# A nanobody against a RelE/ParE family toxin

## The starting interface

The starting design is a nanobody (VHH) modelled against a bacterial type II toxin-antitoxin system toxin of the RelE/ParE family. Every structure and binding outcome here is computed, and none is measured.

Target sequence: MLRASVSNSARRFVESREPKHRRQILNKILSLCQNPTPADSQPLKGTQLGERRATVGEYRIIYWVVQSEEEGLPDILYVGGIGKRNDDEVYRRFAR

Starting nanobody: QVQLQESGGGLVQAGGSLRLSCAASGSISDFFTLDWDRQAPGKQRELVATIFSDDVTNYADSVKGRFTISRDNAKNTVYLQMNSLKPEDTAVYYCNAKEVVSPRSLEYYWGQGTQVTVSS

Modelled complex:
């Protein structure tokens, strides 16, 4: 199982959600730690880190795996961005 | 840099309880996740528990229902309540945090560890 970390912007987004939606997003992140390539996840085009997107309710999560530099330590599921599904701003930050 | 220090370990009989504490020199609210790990002699370090928020936590299967992770941001402390302890829970317990320093790399912050010994 991967360990989770998030960007400052993703953290601020999650912390600004109402409690029910915050729990939905956090539980999705936990499930991605157990399986980072579920059926509802797709790779992002035009990106260099192996970025993927996944959906939870009205939200979309942009994430990738950061490989541990130390042997014996697990890799990290890194959440680079979270936004509403209809908001292209999240994609623009990563489609470079 | 944050420094982490564990305490609360010791010798306990099987079936007993211990509460571990991890004190931070900086604000633990700066970290999205905080973890407890353990390492028994000759074994690999394993993730025991993760806390995202007070109501979103995760546990290794071997400790589910017996261990509870919590945090107190005002005291800059993370706790691990360990109940119904078994000899196989014997290990050095570490708290940790991590920070991604670039899109491809991260830095772990570990404490020194606290020994838990469970006798049969």
């Amino acid at each position: 199982m991967l360990r989770a970390s998030v960007s400052n912007s993703a953290r601020r987004f999650v912390e600004s959600r109402e409690p029910k939606h915050r729990r939905q997003i956090l539980n999705k992140i936990l499930s991605l730690c157990q399986n980072p390539t579920p059926a509802d996840s797709q790779p992002l085009k035009g990106t260099q880190l192996g970025e993927r997107r996944a959906t939870v309710g009205e939200y979309r999560i942009i994430y990738w795996v950061v490989q541990s530099e130390e042997e014996g330590l697990p890799d990290i599921l890194y959440v680079g961005g979270i936004g509403k599904r209809n908001d292209d701003e999240v994609y623009r930050r990563f489609a470079r | 840099q944050v420094q982490l220090q564990e305490s609360g370990g010791g010798l306990v009989q099987a079936g007993g309880s211990l509460r571990l504490s991890c004190a931070a020199s900086g604000s633990i609210s700066d970290f999205f996740t905080l973890d407890w790990d353990r390492q028994a002699p000759g074994k690999q370090r394993e993730l025991v528990a993760t806390i995202f928020s007070d109501d979103v936590t995760n546990y290794a299967d071997s400790v589910k229902g017996r261990f509870t992770i919590s945090r107190d941001n005002a005291k800059n402390t993370v706790y691990l309540q360990m109940n119904s302890l078994k000899p196989e829970d014997t290990a050095v317990y570490y708290c940790n945090a991590k920070e991604v320093v670039s899109p491809r790399s991260l830095e772990y912050y570990w404490g020194q560890g606290t020994q838990v010994t469970v006798s049969s």

Numbering runs sequentially along each chain, without an antibody scheme.

In CDR1, binder F32 rests against target V6 and L26, while binder T33 hydrogen-bonds to the backbone of target A4. Binder D35 and framework D37 form salt bridges with target R3. CDR2 covers the target helix carrying R23, L26 and L30, and CDR3 reaches target L49, W64, V66, I76 and Y78.

Each candidate carries substitutions in the binder and is compared with the reference, the best design so far.

## CDR1 and the neighbouring loops

How would you characterise the effect of F32D with T33K? Very unfavourable: predicted binding suffers greatly, and no reliable pose emerges. Aspartate brings charge to where the ring met target V6 and L26, and lysine replaces the small threonine beside target A4. Either could be responsible.

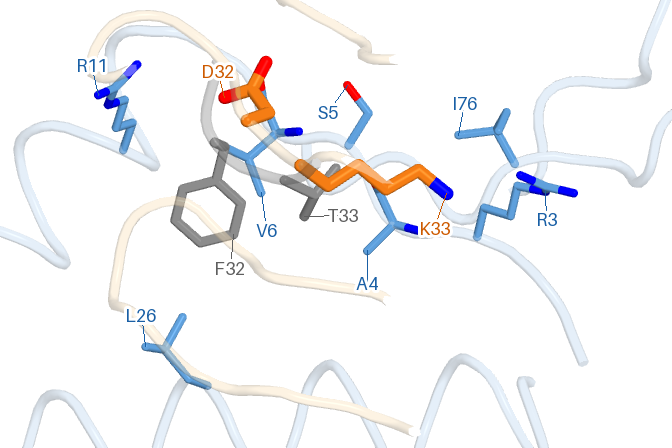
F32D and T33K near target A4, V6 and L26, with the candidate laid onto the earlier pose, old side chains gray, new ones orange and target residues blue. In every panel, a dashed line is a polar contact in that particular model; the text goes by what most predictions agree on, which may be fewer bonds.

Briefly, what does N58I do to binding? It impairs it severely in the prediction. The CDR2 asparagine lay against target L30, which might seem to suit isoleucine, yet the candidate has no dependable pose. The contacts do not explain why.

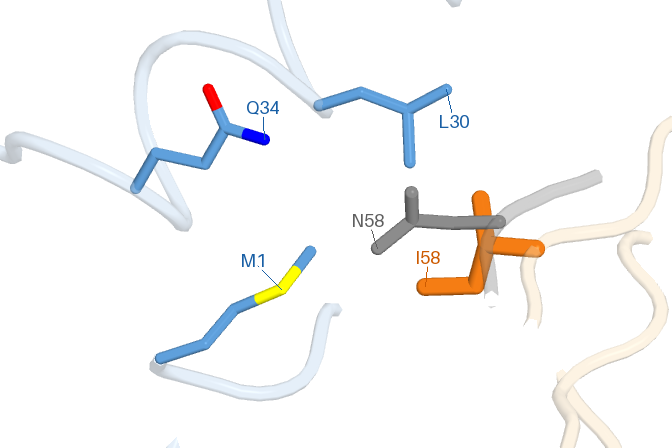
N58I near target M1, L30 and Q34.

Is the candidate with S29K, T33S and V100S an improvement or a regression? A large predicted regression, with its placement uncertain. Lysine adds positive charge where the binder's backbone bonded to target R11. The serines offer less nonpolar surface to target A4 and Y78. These effects cannot be separated.

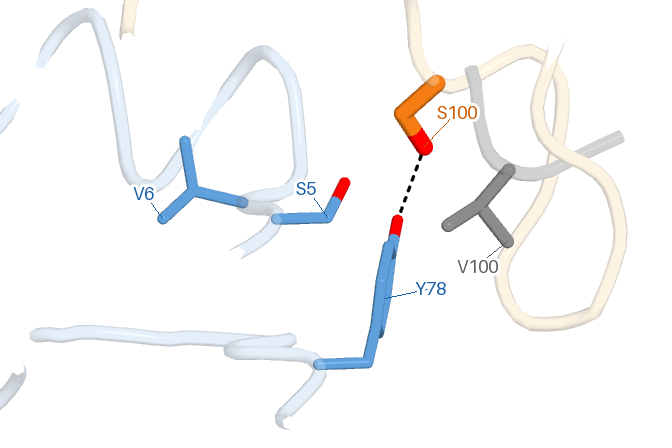
V100S near target S5, V6 and Y78.

Weaker or stronger: the binder with S29D and F32V? Much weaker, as modelled, and without a trustworthy pose. Aspartate could complement target R11, but valine may be too short to span target V6 and L26 as the ring did. Neither is tested alone.

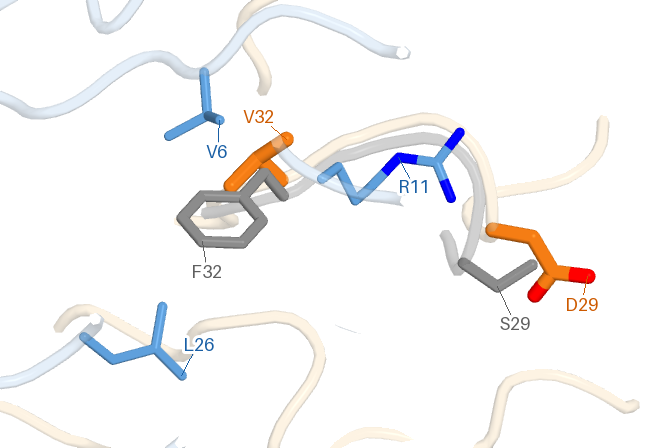
F32V and S29D near target V6, R11 and L26.

Are D30Y, F32L and S53G a gain or a loss together? Seemingly a loss in predicted binding. Tyrosine removes an acid near target R11, leucine replaces the ring against target V6 and L26, and glycine replaces a serine that only grazed target L26. With no reliable pose, the cause stays open.

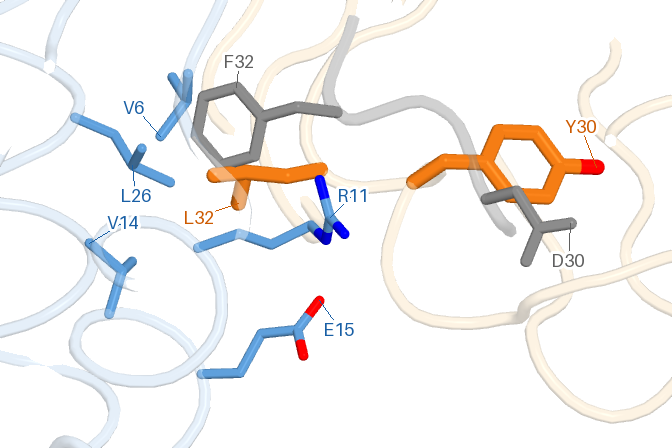
F32L and D30Y near target V6, R11, V14, E15 and L26.

## The target's strands and adjoining helices

Should K98R leave binding intact, or change it? Change it for the better, by prediction, so this candidate becomes the reference. The CDR3 lysine lay against target R3 and I76. Arginine keeps the R3 contact and hydrogen-bonds to the backbone of target A4, while binder T33 loses its own bond there. The guanidinium's reach and hydrogen-bond donors may outweigh its closeness to the like charge of target R3.

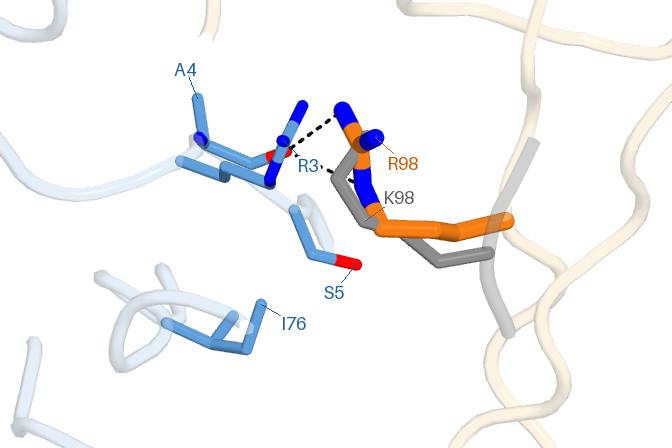
K98R near target R3, A4, S5 and I76.

What effect do F32V, V56I and R104Y have? A very unfavourable one: computed binding falls sharply and the pose is unresolved. Valine shortens the side chain that now meets target V6, R11, E15 and L26. Isoleucine adds bulk by target R23, L26 and N27, and tyrosine replaces the arginine against target L49. Valine at binder 32 is again suspect, but not isolated.

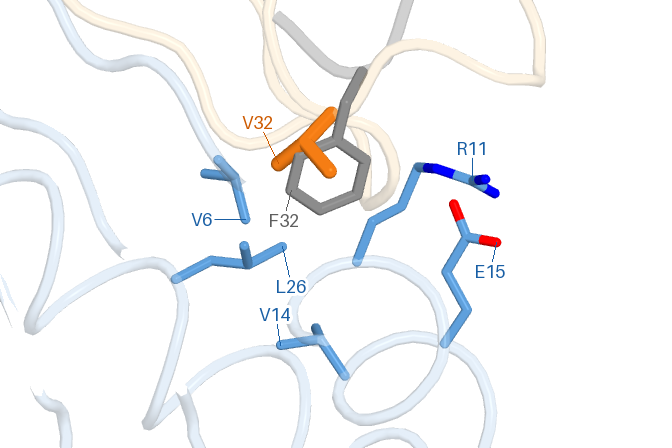
F32V near target V6, R11, V14, E15 and L26.

In brief, what about Y108V? It impairs predicted binding. In this reference the CDR3 tyrosine only brushes target R3, L73, P74 and I76, and valine brushes I76 alone. Binder V56 also loses contact with target N27. A broad ring may be useful even where its contacts are light.

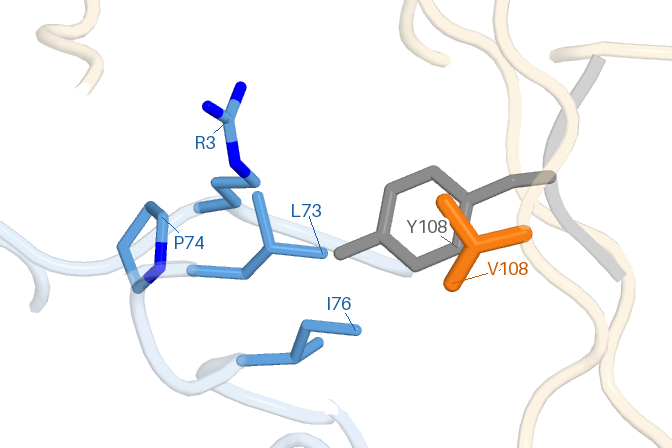
Y108V near target R3, L73, P74 and I76.

Do F32L and D55G improve on the reference or regress? They regress badly in the model, leaving no convincing pose. Leucine replaces the ring between the target's V6 and its helices. Glycine removes a salt bridge and side-chain contact with target R23 and may loosen CDR2. The loss belongs to the pair.

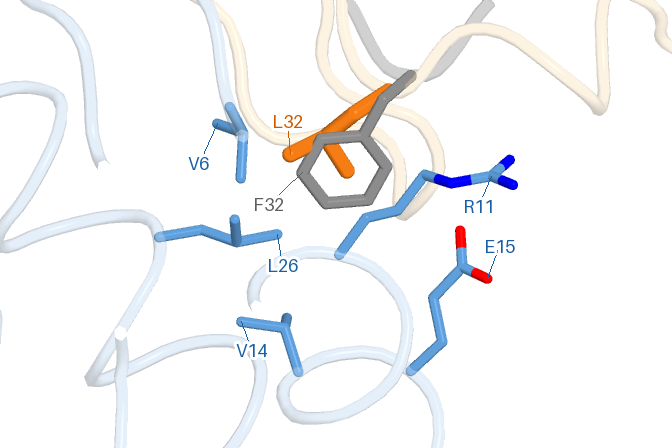
F32L near target V6, R11, V14, E15 and L26.

## CDR2 and the loops around it

Is the binder weaker or stronger with F52L and L106P? Stronger, as predicted, and both substitutions are carried forward. The CDR2 phenylalanine touched target A4, L26, I29 and L30, whereas leucine keeps L26 and L30. Proline retains the old leucine's contact with target I76 and may stiffen CDR3.

Binder N58 and Y59 gain hydrogen bonds to target L30 and Q34 respectively, though binder S29 loses its bond to target R11. A smaller residue may let CDR2 settle differently, but neither substitution can claim the credit.

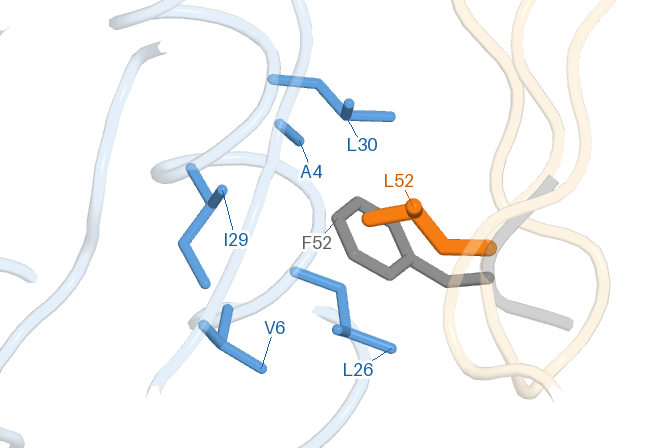
F52L near target A4, V6, L26, I29 and L30.

Would you call S29D, F32L and D55I a gain or a loss? Seemingly a large gain in predicted binding, making this the new reference. The pose shifts. Leucine keeps the ring's contacts with target V6, R11 and L26 and adds V14 and E15. Binder D55 had no stable contact left, whereas isoleucine lies against target R22, R23 and L26, its backbone bonding to R23. Binder D29, like the serine before it, hardly reaches target R11.

Binder D30 gains a salt bridge with target R11 and binder T33 regains its bond to target A4, while binder D54 loses a salt bridge with target R22. Better nonpolar fit plausibly helps. However, F32L and S29D both appeared in losing candidates, so the benefit is shown only for this combination.

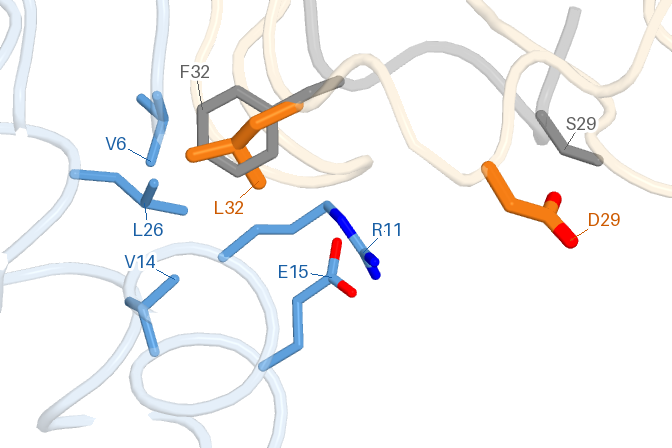
F32L and S29D near target V6, R11, V14, E15 and L26.

Should we expect L52Y with Y108M to change binding? Yes, for the worse, by prediction. Tyrosine at binder 52 adds target L30 to the leucine's contacts with L26 and I29. Methionine at binder 108 touches target P74 and I76 but loses R3, L73 and the hydrogen bond to P74's backbone. Losing that ring fits the Y108V result, though L52Y may contribute.

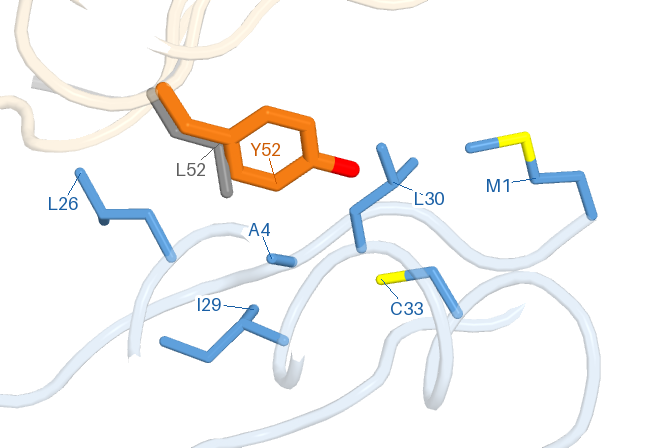
L52Y near target A4, L26, I29 and L30.

## Arginine-rich surfaces of the target

How would you characterise the reversion R98K? Unfavourable: modelled binding suffers. Lysine keeps the contacts with target R3 and I76 and the backbone bond to target S5, but loses the hydrogen bond to target A4. Avoiding the close like charge of target R3 does not appear to compensate. Arginine is thus preferred in both backgrounds, probably for that bond.

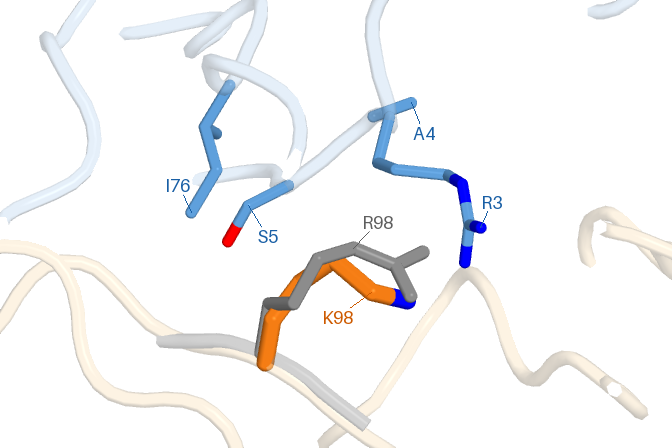
R98K near target R3, A4, S5 and I76.

Briefly, what does V56T do? It greatly impairs predicted binding. Valine lay against target R23, L26 and N27, and threonine trades R23 for L30. Binder I55 also loses target R22 and L26, and binder L32 loses target V14. The two side chains are similar in size, so the likely problem is a hydroxyl within a nonpolar cluster.

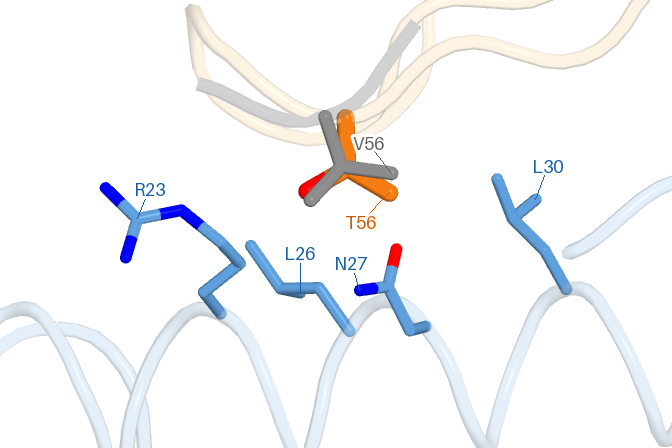
V56T near target R23, L26, N27 and L30.

Is D54G an improvement or a regression? A predicted regression. The CDR2 aspartate only skims target R22, and glycine makes no lasting contact. Farther away, binder D30 loses its salt bridge with target R11, and binder L32 loses target V14 and E15. The aspartate may steady the pose through loop shape or charge, but its direct contact explains little.

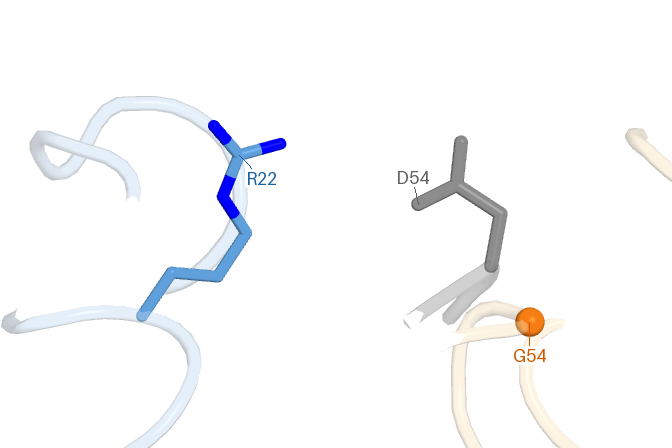
D54G near target R22.

Weaker or stronger: D29K together with D54G? Weaker, as computed. Binder 29 goes from grazing target R11 to bonding with it through the backbone, while binder 54 again loses its faint contact with target R22. The CDR1 losses seen with D54G alone recur, so lysine offers no rescue, though it need not be the cause.

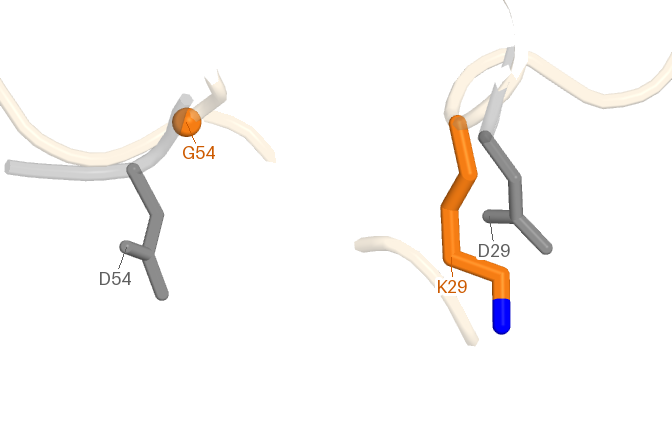
D29K and D54G, with the old binder laid onto the new pose and no target residue close enough to draw.

## The whole interface

The best design carries S29D, F32L, F52L, D55I, K98R and L106P. It is predicted to bind far better than the start, and its interface is modelled with confidence.

Its sequence: QVQLQESGGGLVQAGGSLRLSCAASGSIDDFLTLDWDRQAPGKQRELVATILSDIVTNYADSVKGRFTISRDNAKNTVYLQMNSLKPEDTAVYYCNAREVVSPRSPEYYWGQGTQVTVSS

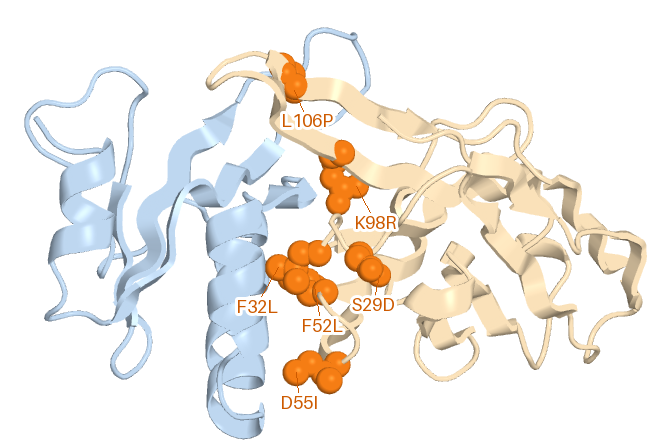
The whole complex, with the target pale blue, the binder pale orange and side chains that differ from the start as orange spheres.

The predictions favor a nonpolar cluster around target L26, formed by binder L32, L52, I55 and V56, with L32 also reaching target V6 and V14. These leucines and the isoleucine are supported as combinations, while valine at 56 is directly favored over threonine.

Along the target's first strand, the predictions favor arginine at binder 98 to bond with the backbone of A4, accompanied by binder T33. The best model pairs acids with the target's arginines: binder D35 and D37 with R3, and binder D30 with R11. In CDR3, tyrosine at 108 covers target L73 and I76, while binder V100 and P106 meet target V66.

The predictions argue against a polar residue at binder 56, lysine at 98, isoleucine at 58, glycine at 54 and loss of the ring at 108. Aspartate or valine at binder 32 also looks risky, although neither is tested alone.